Student: An arginine on one of the target's helices meets a tryptophan, a glutamate and the backbone of the binder all at once. What surrounds it? The target is a globin-like protein from Atheta coriaria, and the binder is a 66-residue minibinder.

Target sequence: MGNTAGKKATFGLTPQEKKIIRETWKIVKKDLGRNGLVVFVIFFRDYPHNLKYFPFNIENLDDLEREPLVKLHALRVMRELNYCVENMDKPESLLYALRQNALNHRKRAIHRAAYDELRLSMLKALGHQLGTQKFKPEADMAWDKALRVLFQVITDINDEKKCICPPPSRAQHAPTDPNAAGTSKKSK

Starting binder: MTESEKEVAKALKQILEVLKDWSGDITEEEEDEILEYLKEKFPNVSNSEILRVFRKEMKLYRLERQ

This is the structural model for those sequences.
């Protein structure tokens, strides 16, 4: 009987899975910037083909940890994940927020196929950050499930919007950019 | 402006050029991350010189986005 209530409240996460995620995240969120950097260093070292989708001018993978744009991107991603973790019990509010941000897919800057690679990288990073005493198999399994659910929700939202428009910004509207409005459209 | 200050400004401008295409304003926390990077990249430049360049360039950046 309790299993059904847990599934409806949490994108299919049980109360125990949510408890494990909250307890382990409490440690990780103490330094979202550093811990996020670890995730993305692992991600780009294990899957360097993904570098081309990001505006990082990295010539040598040894420079990833010193590249401030990687750390800033990682920090923004980890803050979004923190919002998701803190709102696991509010799935309708979380889903509404994710849909409002669907047009802002540049924040993710990740192809659909890369989400499995990012999930594996996040699991490695969690294991490194928490150690074996705190990242036991139950925590590994809970995080794997949570990340699969989150990334599936994000990709489903993106697939529903076949035309991925430029993300809304405070400077963008139709006719959007004053420079674009002044540009000649005639081809040679 | 000294040669050292020119190099700090150049590194900062390269970061800001990418960030101008990102949504949302640069947060205080993100400014702190950029400032720490500049201190690490230019250990032979005093913190006060780095801060002066940083504040000048951030002021210009914010004015350009108005």
């Amino acid at each position: 009987m309790g299993n059904t209530a847990g599934k409806k409240a949490t994108f299919g996460l049980t109360p125990q899975e949510k408890k494990i995620i909250r307890e382990t995240w409490k440690i990780v969120k103490k330094d979202l910037g550093r811990n996020g950097l670890v995730v993305f260093v692992i991600f780009f070292r294990d899957y360097p083909h993904n570098l081309k989708y990001f505006p990082f001018n990295i010539e040598n993978l040894d420079d990833l940890e010193r590249e401030p744009l990687v750390k800033l991107h990682a920090l923004r991603v980890m803050r979004e994940l923190n919002y998701c973790v803190e709102n696991m019990d509010k799935p309708e509010s979380l889903l509404y927020a994710l849909r409002q941000n669907a047009l802002n897919h540049r924040k993710r800057a990740i192809h659909r196929a890369a989400y499995d690679e990012l999930r594996l990288s996040m699991l490695k990073a969690l294991g490194h950050q928490l150690g074996t005493q705190k990242f036991k198999p139950e925590a590994d399994m809970a995080w794997d499930k949570a990340l699969r659910v989150l990334f599936q929700v994000i990709t489903d939202i993106n697939d529903e919007k076949k035309c991925i428009c430029p993300p809304p910004s405070r400077a963008q509207h139709a006719p959007t950019d004053p420079n674009a409005a002044g540009t000649s459209k005639k081809s040679k | 402006m000294t040669e050292s200050e020119k190099e700090v400004a150049k590194a900062l401008k390269q970061i800001l050029e990418v960030l101008k295409d990102w949504s949302g304003d640069i947060t205080e926390e993100e400014e702190d991350e950029i400032l720490e990077y500049l201190k690490e990249k230019f250990p032979n430049v005093s913190n006060s010189e780095i801060l002066r360049v940083f504040r000048k360039e951030m002021k210009l950046y914010r004015l350009e986005r108005q």

Tutor: That is target R76. All structures and outcomes here are computed predictions, not laboratory measurements. Near R76, the target displays nonpolar P68, L69 and L72 and positively charged K71 and R79. The binder covers them with its first two helices and the connecting loop.

Student: The starting design is our current lead. What does the binder replacement Q14F, in helix 1, do?

Tutor: It is predicted to destabilize the complex. Q14 has no lasting contact with the target, and the variant cannot be placed reliably, so the contacts leave this unexplained.

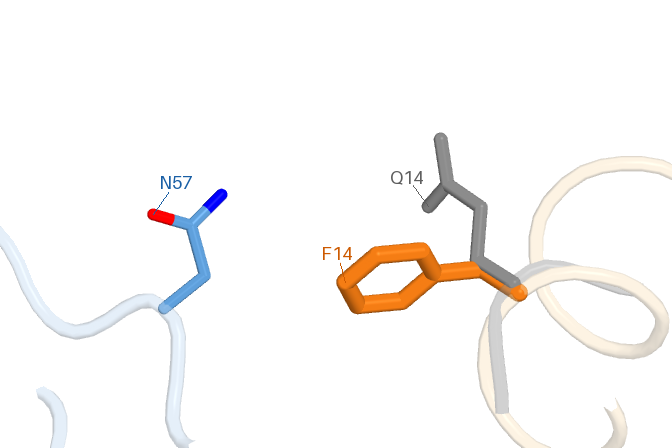
Q14F is overlaid on the earlier pose near target N57, with the old side chain gray, the new one orange and target residues blue. These views use one predicted model apiece and draw its polar contacts as dashes; a bond that most other predictions lack is treated as absent in the text.

Student: What about K6R with D21F, both in helix 1?

Tutor: That pair is far inferior by the score. Neither original residue steadily touches the target, and the variant's pose is uncertain. K6R keeps its charge while D21F trades an acid for an aromatic ring, but neither can be singled out.

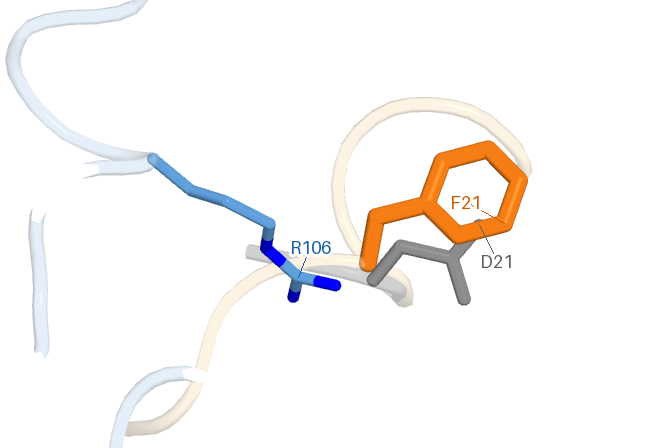
D21F is superimposed on the earlier pose, with target R106.

Student: And E29D with E33D, in helix 2?

Tutor: This step is predicted to destabilize the complex greatly. In the current lead, E29 forms a salt bridge with target R79, while E33 pairs with target K71 and rests against K71 and L72. Aspartate keeps the charge but is one carbon shorter. Lost reach or packing may matter, though no dependable pose confirms it.

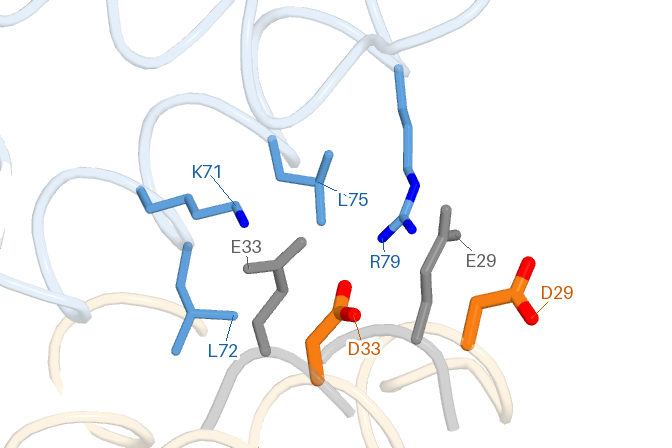
E29D and E33D appear with target K71, L72, L75 and R79.

Student: How do W22Y and S23G fare in the loop?

Tutor: They are inferior by the score. Binder W22 lies against target L69, L72, H73 and R76, and S23 hydrogen-bonds to target N104 and, through the backbone, to R76. The new contacts are uncertain, but tyrosine may cover less surface, and glycine may loosen the loop.

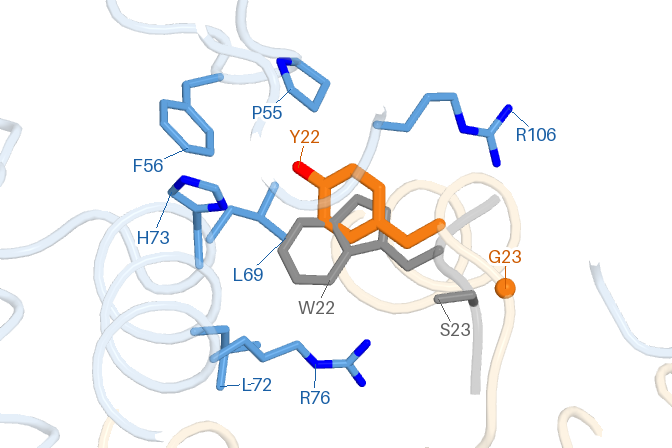
W22Y and S23G are laid onto the earlier pose, with target residues including L69, L72, H73 and R76.

Student: What happens with I26M in the loop and E30I in helix 2?

Tutor: A large destabilization of the complex is predicted. Binder I26 only grazes target R76, whereas E30 forms a salt bridge with it and leans on target L72. The variant has no trustworthy pose, but isoleucine cannot supply that charge pair, a plausible cost.

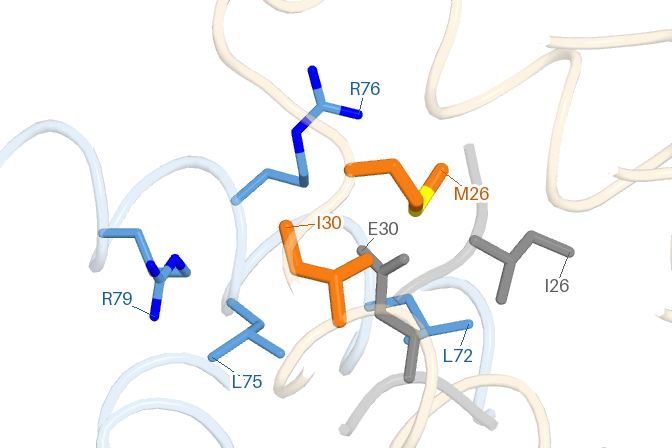
I26M and E30I are shown with target L72, L75, R76 and R79.

Student: Suppose the loop takes W22L and I26A.

Tutor: By the score, the result is far inferior. Both side chains shrink, and leucine lacks the broad, flat ring that W22 lays against the target helix. Reduced packing is a reasonable inference, although the binder's placement is unresolved.

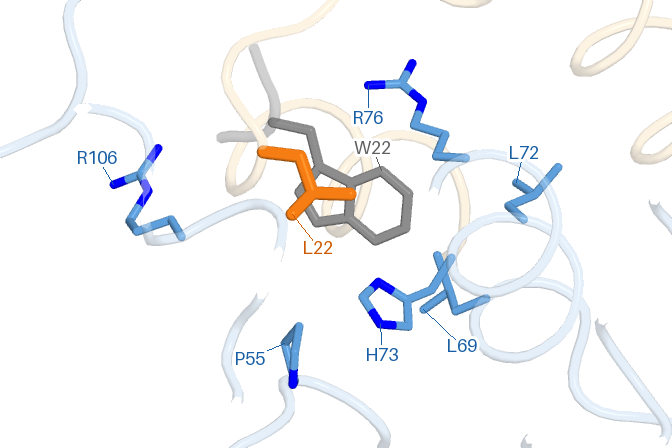
W22L is overlaid on the earlier pose among target residues including L69, L72, H73 and R76.

Student: What does I34F do alone, in helix 2?

Tutor: It is predicted to destabilize the complex severely. Binder I34 sits against target L72. Phenylalanine is also nonpolar, but larger and differently shaped, so it may not fit that space. With no reliable pose, crowding remains a guess.

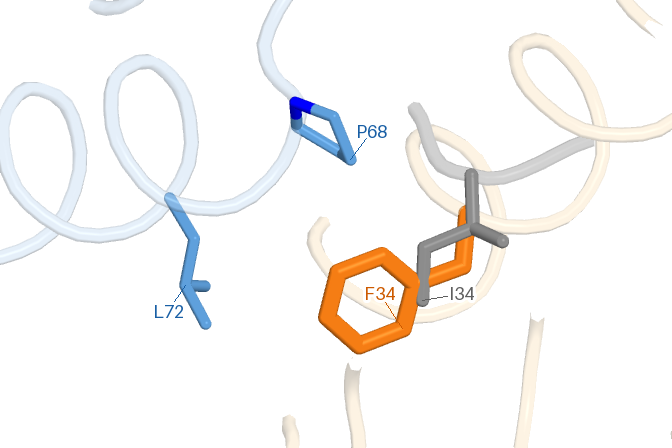
I34F is drawn beside target P68 and L72.

Student: And E29K with Y37R, on the same helix?

Tutor: That variant is far inferior by the score. E29 was paired with target R79, and Y37 lay against target P68. The new arrangement is unclear, but adding positive charges opposite an already positive surface could cause repulsion.

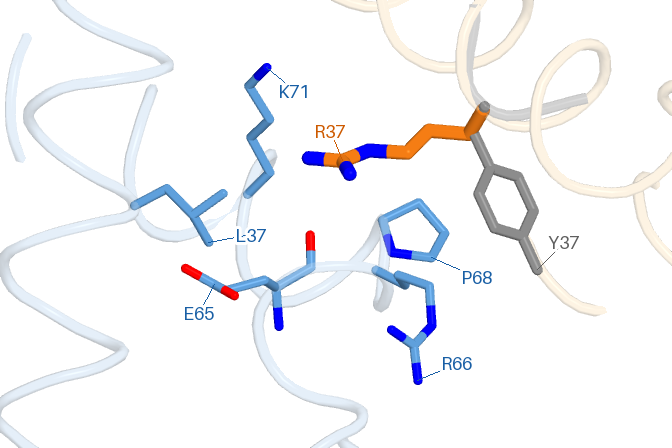
Y37R is set on the earlier pose, with target L37, E65, R66, P68 and K71.

Student: How about V18W in helix 1 together with E30W?

Tutor: These are predicted to destabilize the complex strongly. Binder V18 nestles against target P55 and L69, and E30 pairs with target R76. Added bulk, lost charge or both could be responsible, and no credible pose separates them.

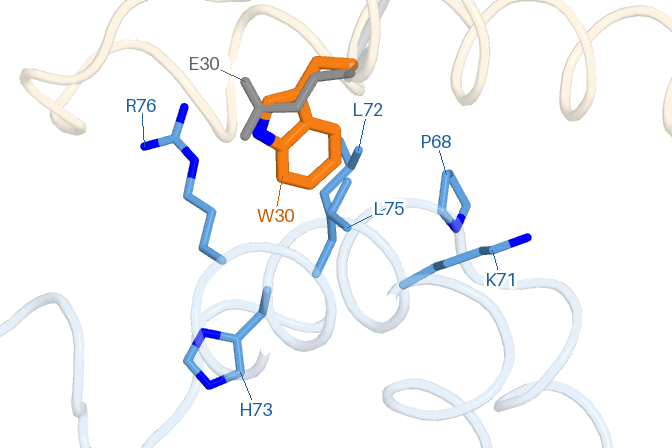
E30W is superimposed on the earlier pose, with target residues including K71, L72, L75 and R76.

Student: What about E30R by itself?

Tutor: It comes out far inferior by the score. Its contacts cannot be assigned, but it puts a positive side chain where an acid paired with target R76. This single replacement suggests that E30 matters, probably through its charge.

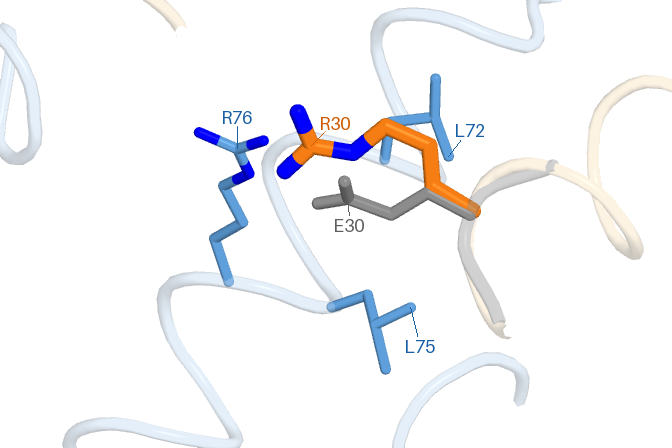
E30R is laid onto the earlier pose beside target L72, L75 and R76.

Student: And D25E in the loop with E30Q?

Tutor: The complex is predicted to be greatly destabilized. Binder D25 only brushes target R76. Glutamine keeps roughly the shape of E30 without its charge, which again points to the salt bridge with R76, though the second replacement and an unsettled pose limit that inference.

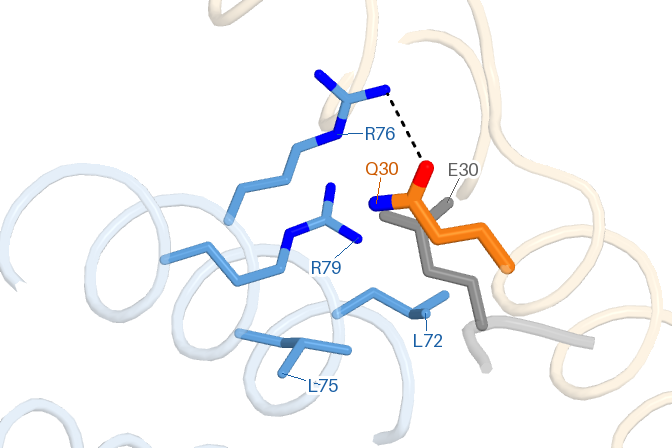
E30Q appears with target L72, L75, R76 and R79.

Student: What does W22R do?

Tutor: It is far inferior by the score. A flexible, positive side chain replaces the ring that covered target L69, L72, H73 and R76. No convincing pose emerges, but poorer packing and repulsion from R76 are both plausible.

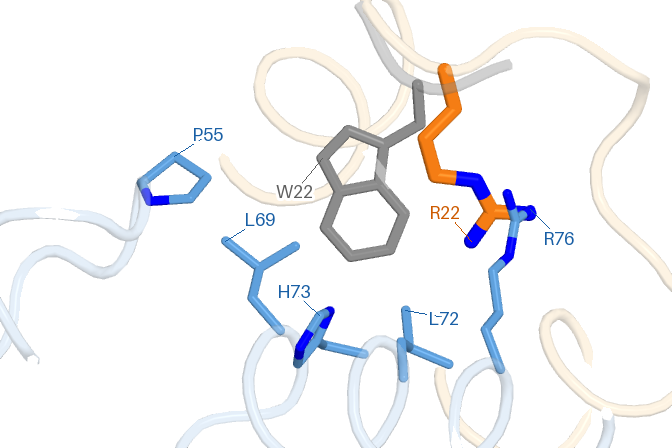
W22R is overlaid on the earlier pose, with target P55, L69, L72, H73 and R76.

Student: And W22A combined with E29K?

Tutor: This step is predicted to destabilize the complex heavily. Alanine removes the ring, and lysine reverses the charge facing target R79. Either could hurt, and where this variant would sit is uncertain.

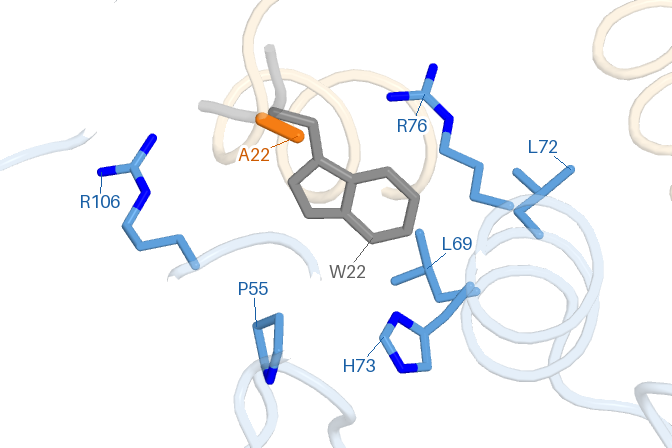
W22A is placed on the earlier pose among target residues including L69, L72, H73 and R76.

Student: How does W22Y fare with S23Q?

Tutor: It is inferior by the score, so the starting design remains the current lead. The packing of W22 and the hydrogen bond from S23 to target N104 may both be disturbed, but the pose is too doubtful to tell.

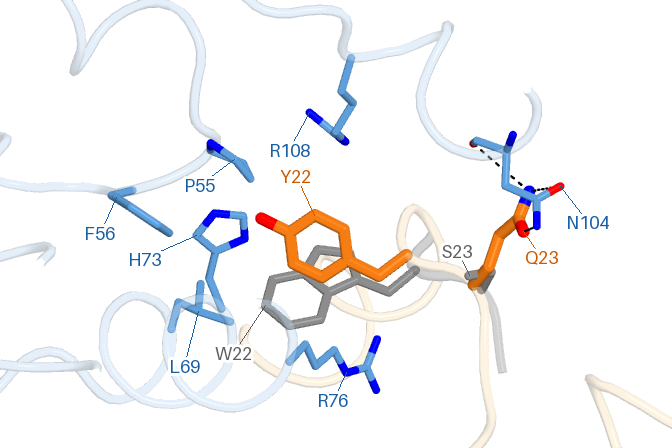
W22Y and S23Q are shown with target residues including H73, R76, N104 and R108.

Student: What about D21Q in helix 1 with E33I in helix 2?

Tutor: Together they are predicted to stabilize the complex greatly, and both enter the current lead. Binder position 21 has no steady target contact before or after. I33 gives up the salt bridge to target K71 but still rests against K71 and L72, where a nonpolar side chain may suit the leucine and the lysine's hydrocarbon stem.

Elsewhere, binder T27 gains a hydrogen bond and packing with target R79, while binder E29 comes near the like-charged target D31. Neither replacement appears alone, so the credit cannot be divided.

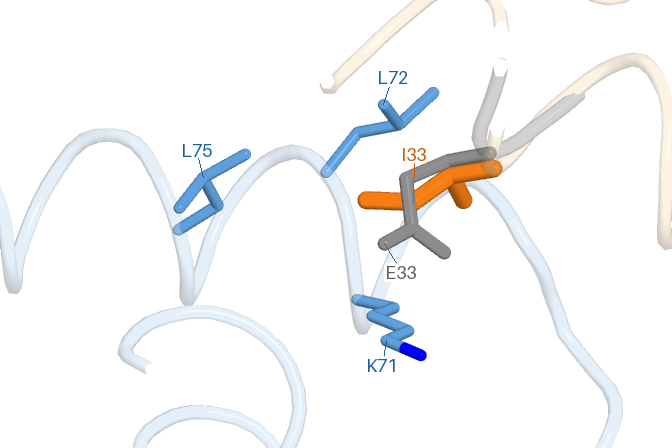
E33I is drawn with target K71, L72 and L75.

Student: On that current lead, what does W22Y do alone?

Tutor: It is far inferior by the score. W22 here touches target L72, H73 and R76. Tyrosine keeps R76 and reaches target R108, but loses L72 and H73, and binder E30 stops packing against R76. The larger tryptophan ring seems better able to span this patch, and it stays.

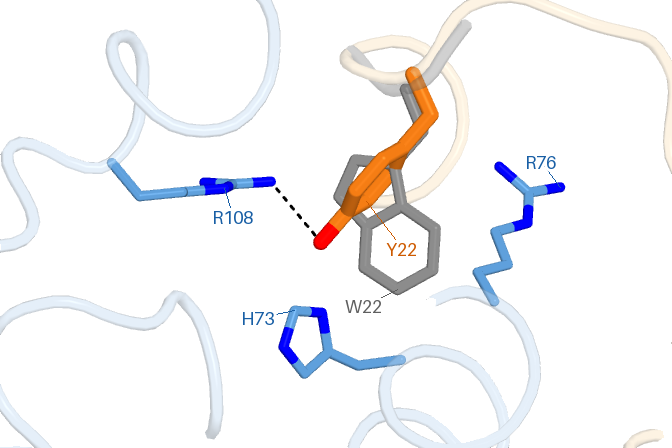
W22Y is shown with target H73, R76 and R108, with the old binder laid onto the new pose.

Student: And T27D, in the loop?

Tutor: This replacement is predicted to stabilize the complex, and it joins the current lead. Threonine's hydrogen bond and packing with target R79 give way to a salt bridge, which probably suits the arginine's charge better. Binder L19 also picks up contact with target L69, while E30 loses its packing against target R76.

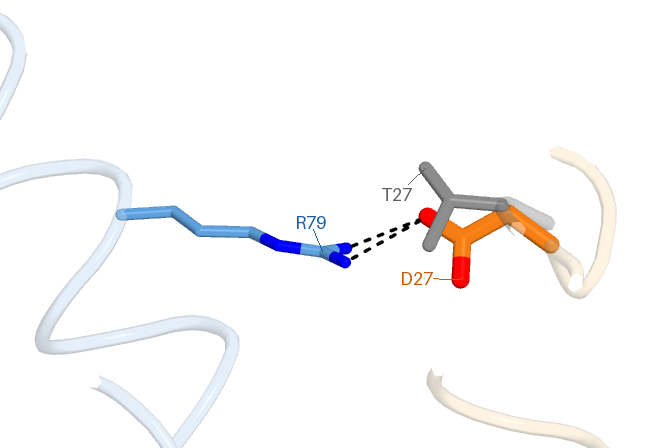
T27D appears beside target R79.

Student: What does D27E do from there?

Tutor: By the score it is inferior, so D27 stays. Both acids form a salt bridge with target R79, so the contacts do not explain the difference. The longer glutamate may cost more to hold in place.

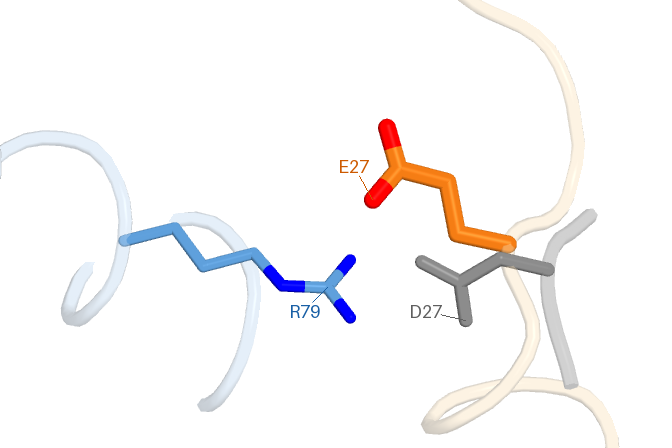
D27E is drawn beside target R79.

Student: Which design is best overall?

Tutor: The one carrying D21Q, T27D and E33I. It is far superior to the start by the score, and its interface is predicted with confidence.

Final binder: MTESEKEVAKALKQILEVLKQWSGDIDEEEEDIILEYLKEKFPNVSNSEILRVFRKEMKLYRLERQ

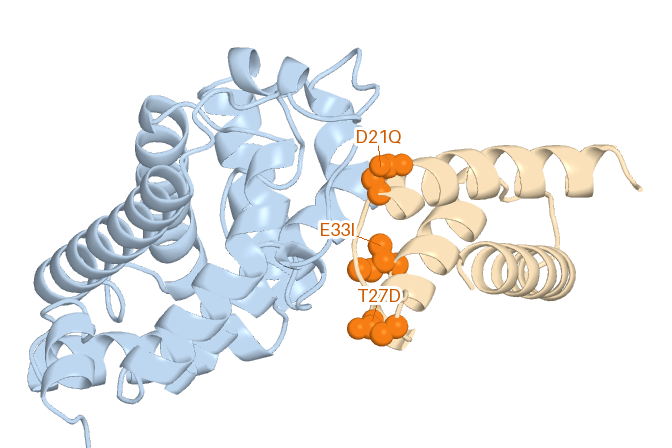
The whole final complex shows the target in pale blue, the binder in pale orange and the side chains changed from the start as orange spheres.

Student: So what does this target want from a binder?

Tutor: The predictions favor nonpolar packing beside acids that meet the target's arginines. Binder I15 and Y37 cover target P68, V18 and L19 meet target L69, and L19, I33 and I34 gather around target L72. In the binder loop, they favor tryptophan at 22, spanning target L72, H73 and R76, next to the backbone hydrogen bond from S23 to R76.

For charge, they favor glutamate at binder position 30, which pairs with target R76 and R79 in the final design, and the shorter aspartate at 27, which joins E29 at R79. Target K71 appears not to need an acid at 33, although isoleucine's advantage there is seen only alongside Q21.

The predictions argue against replacing W22, removing or reversing the charge of E30, enlarging I34 to phenylalanine or lengthening D27. They also disfavor phenylalanine at 14 and, less certainly because the evidence comes from paired replacements, positive side chains at 29 and 37.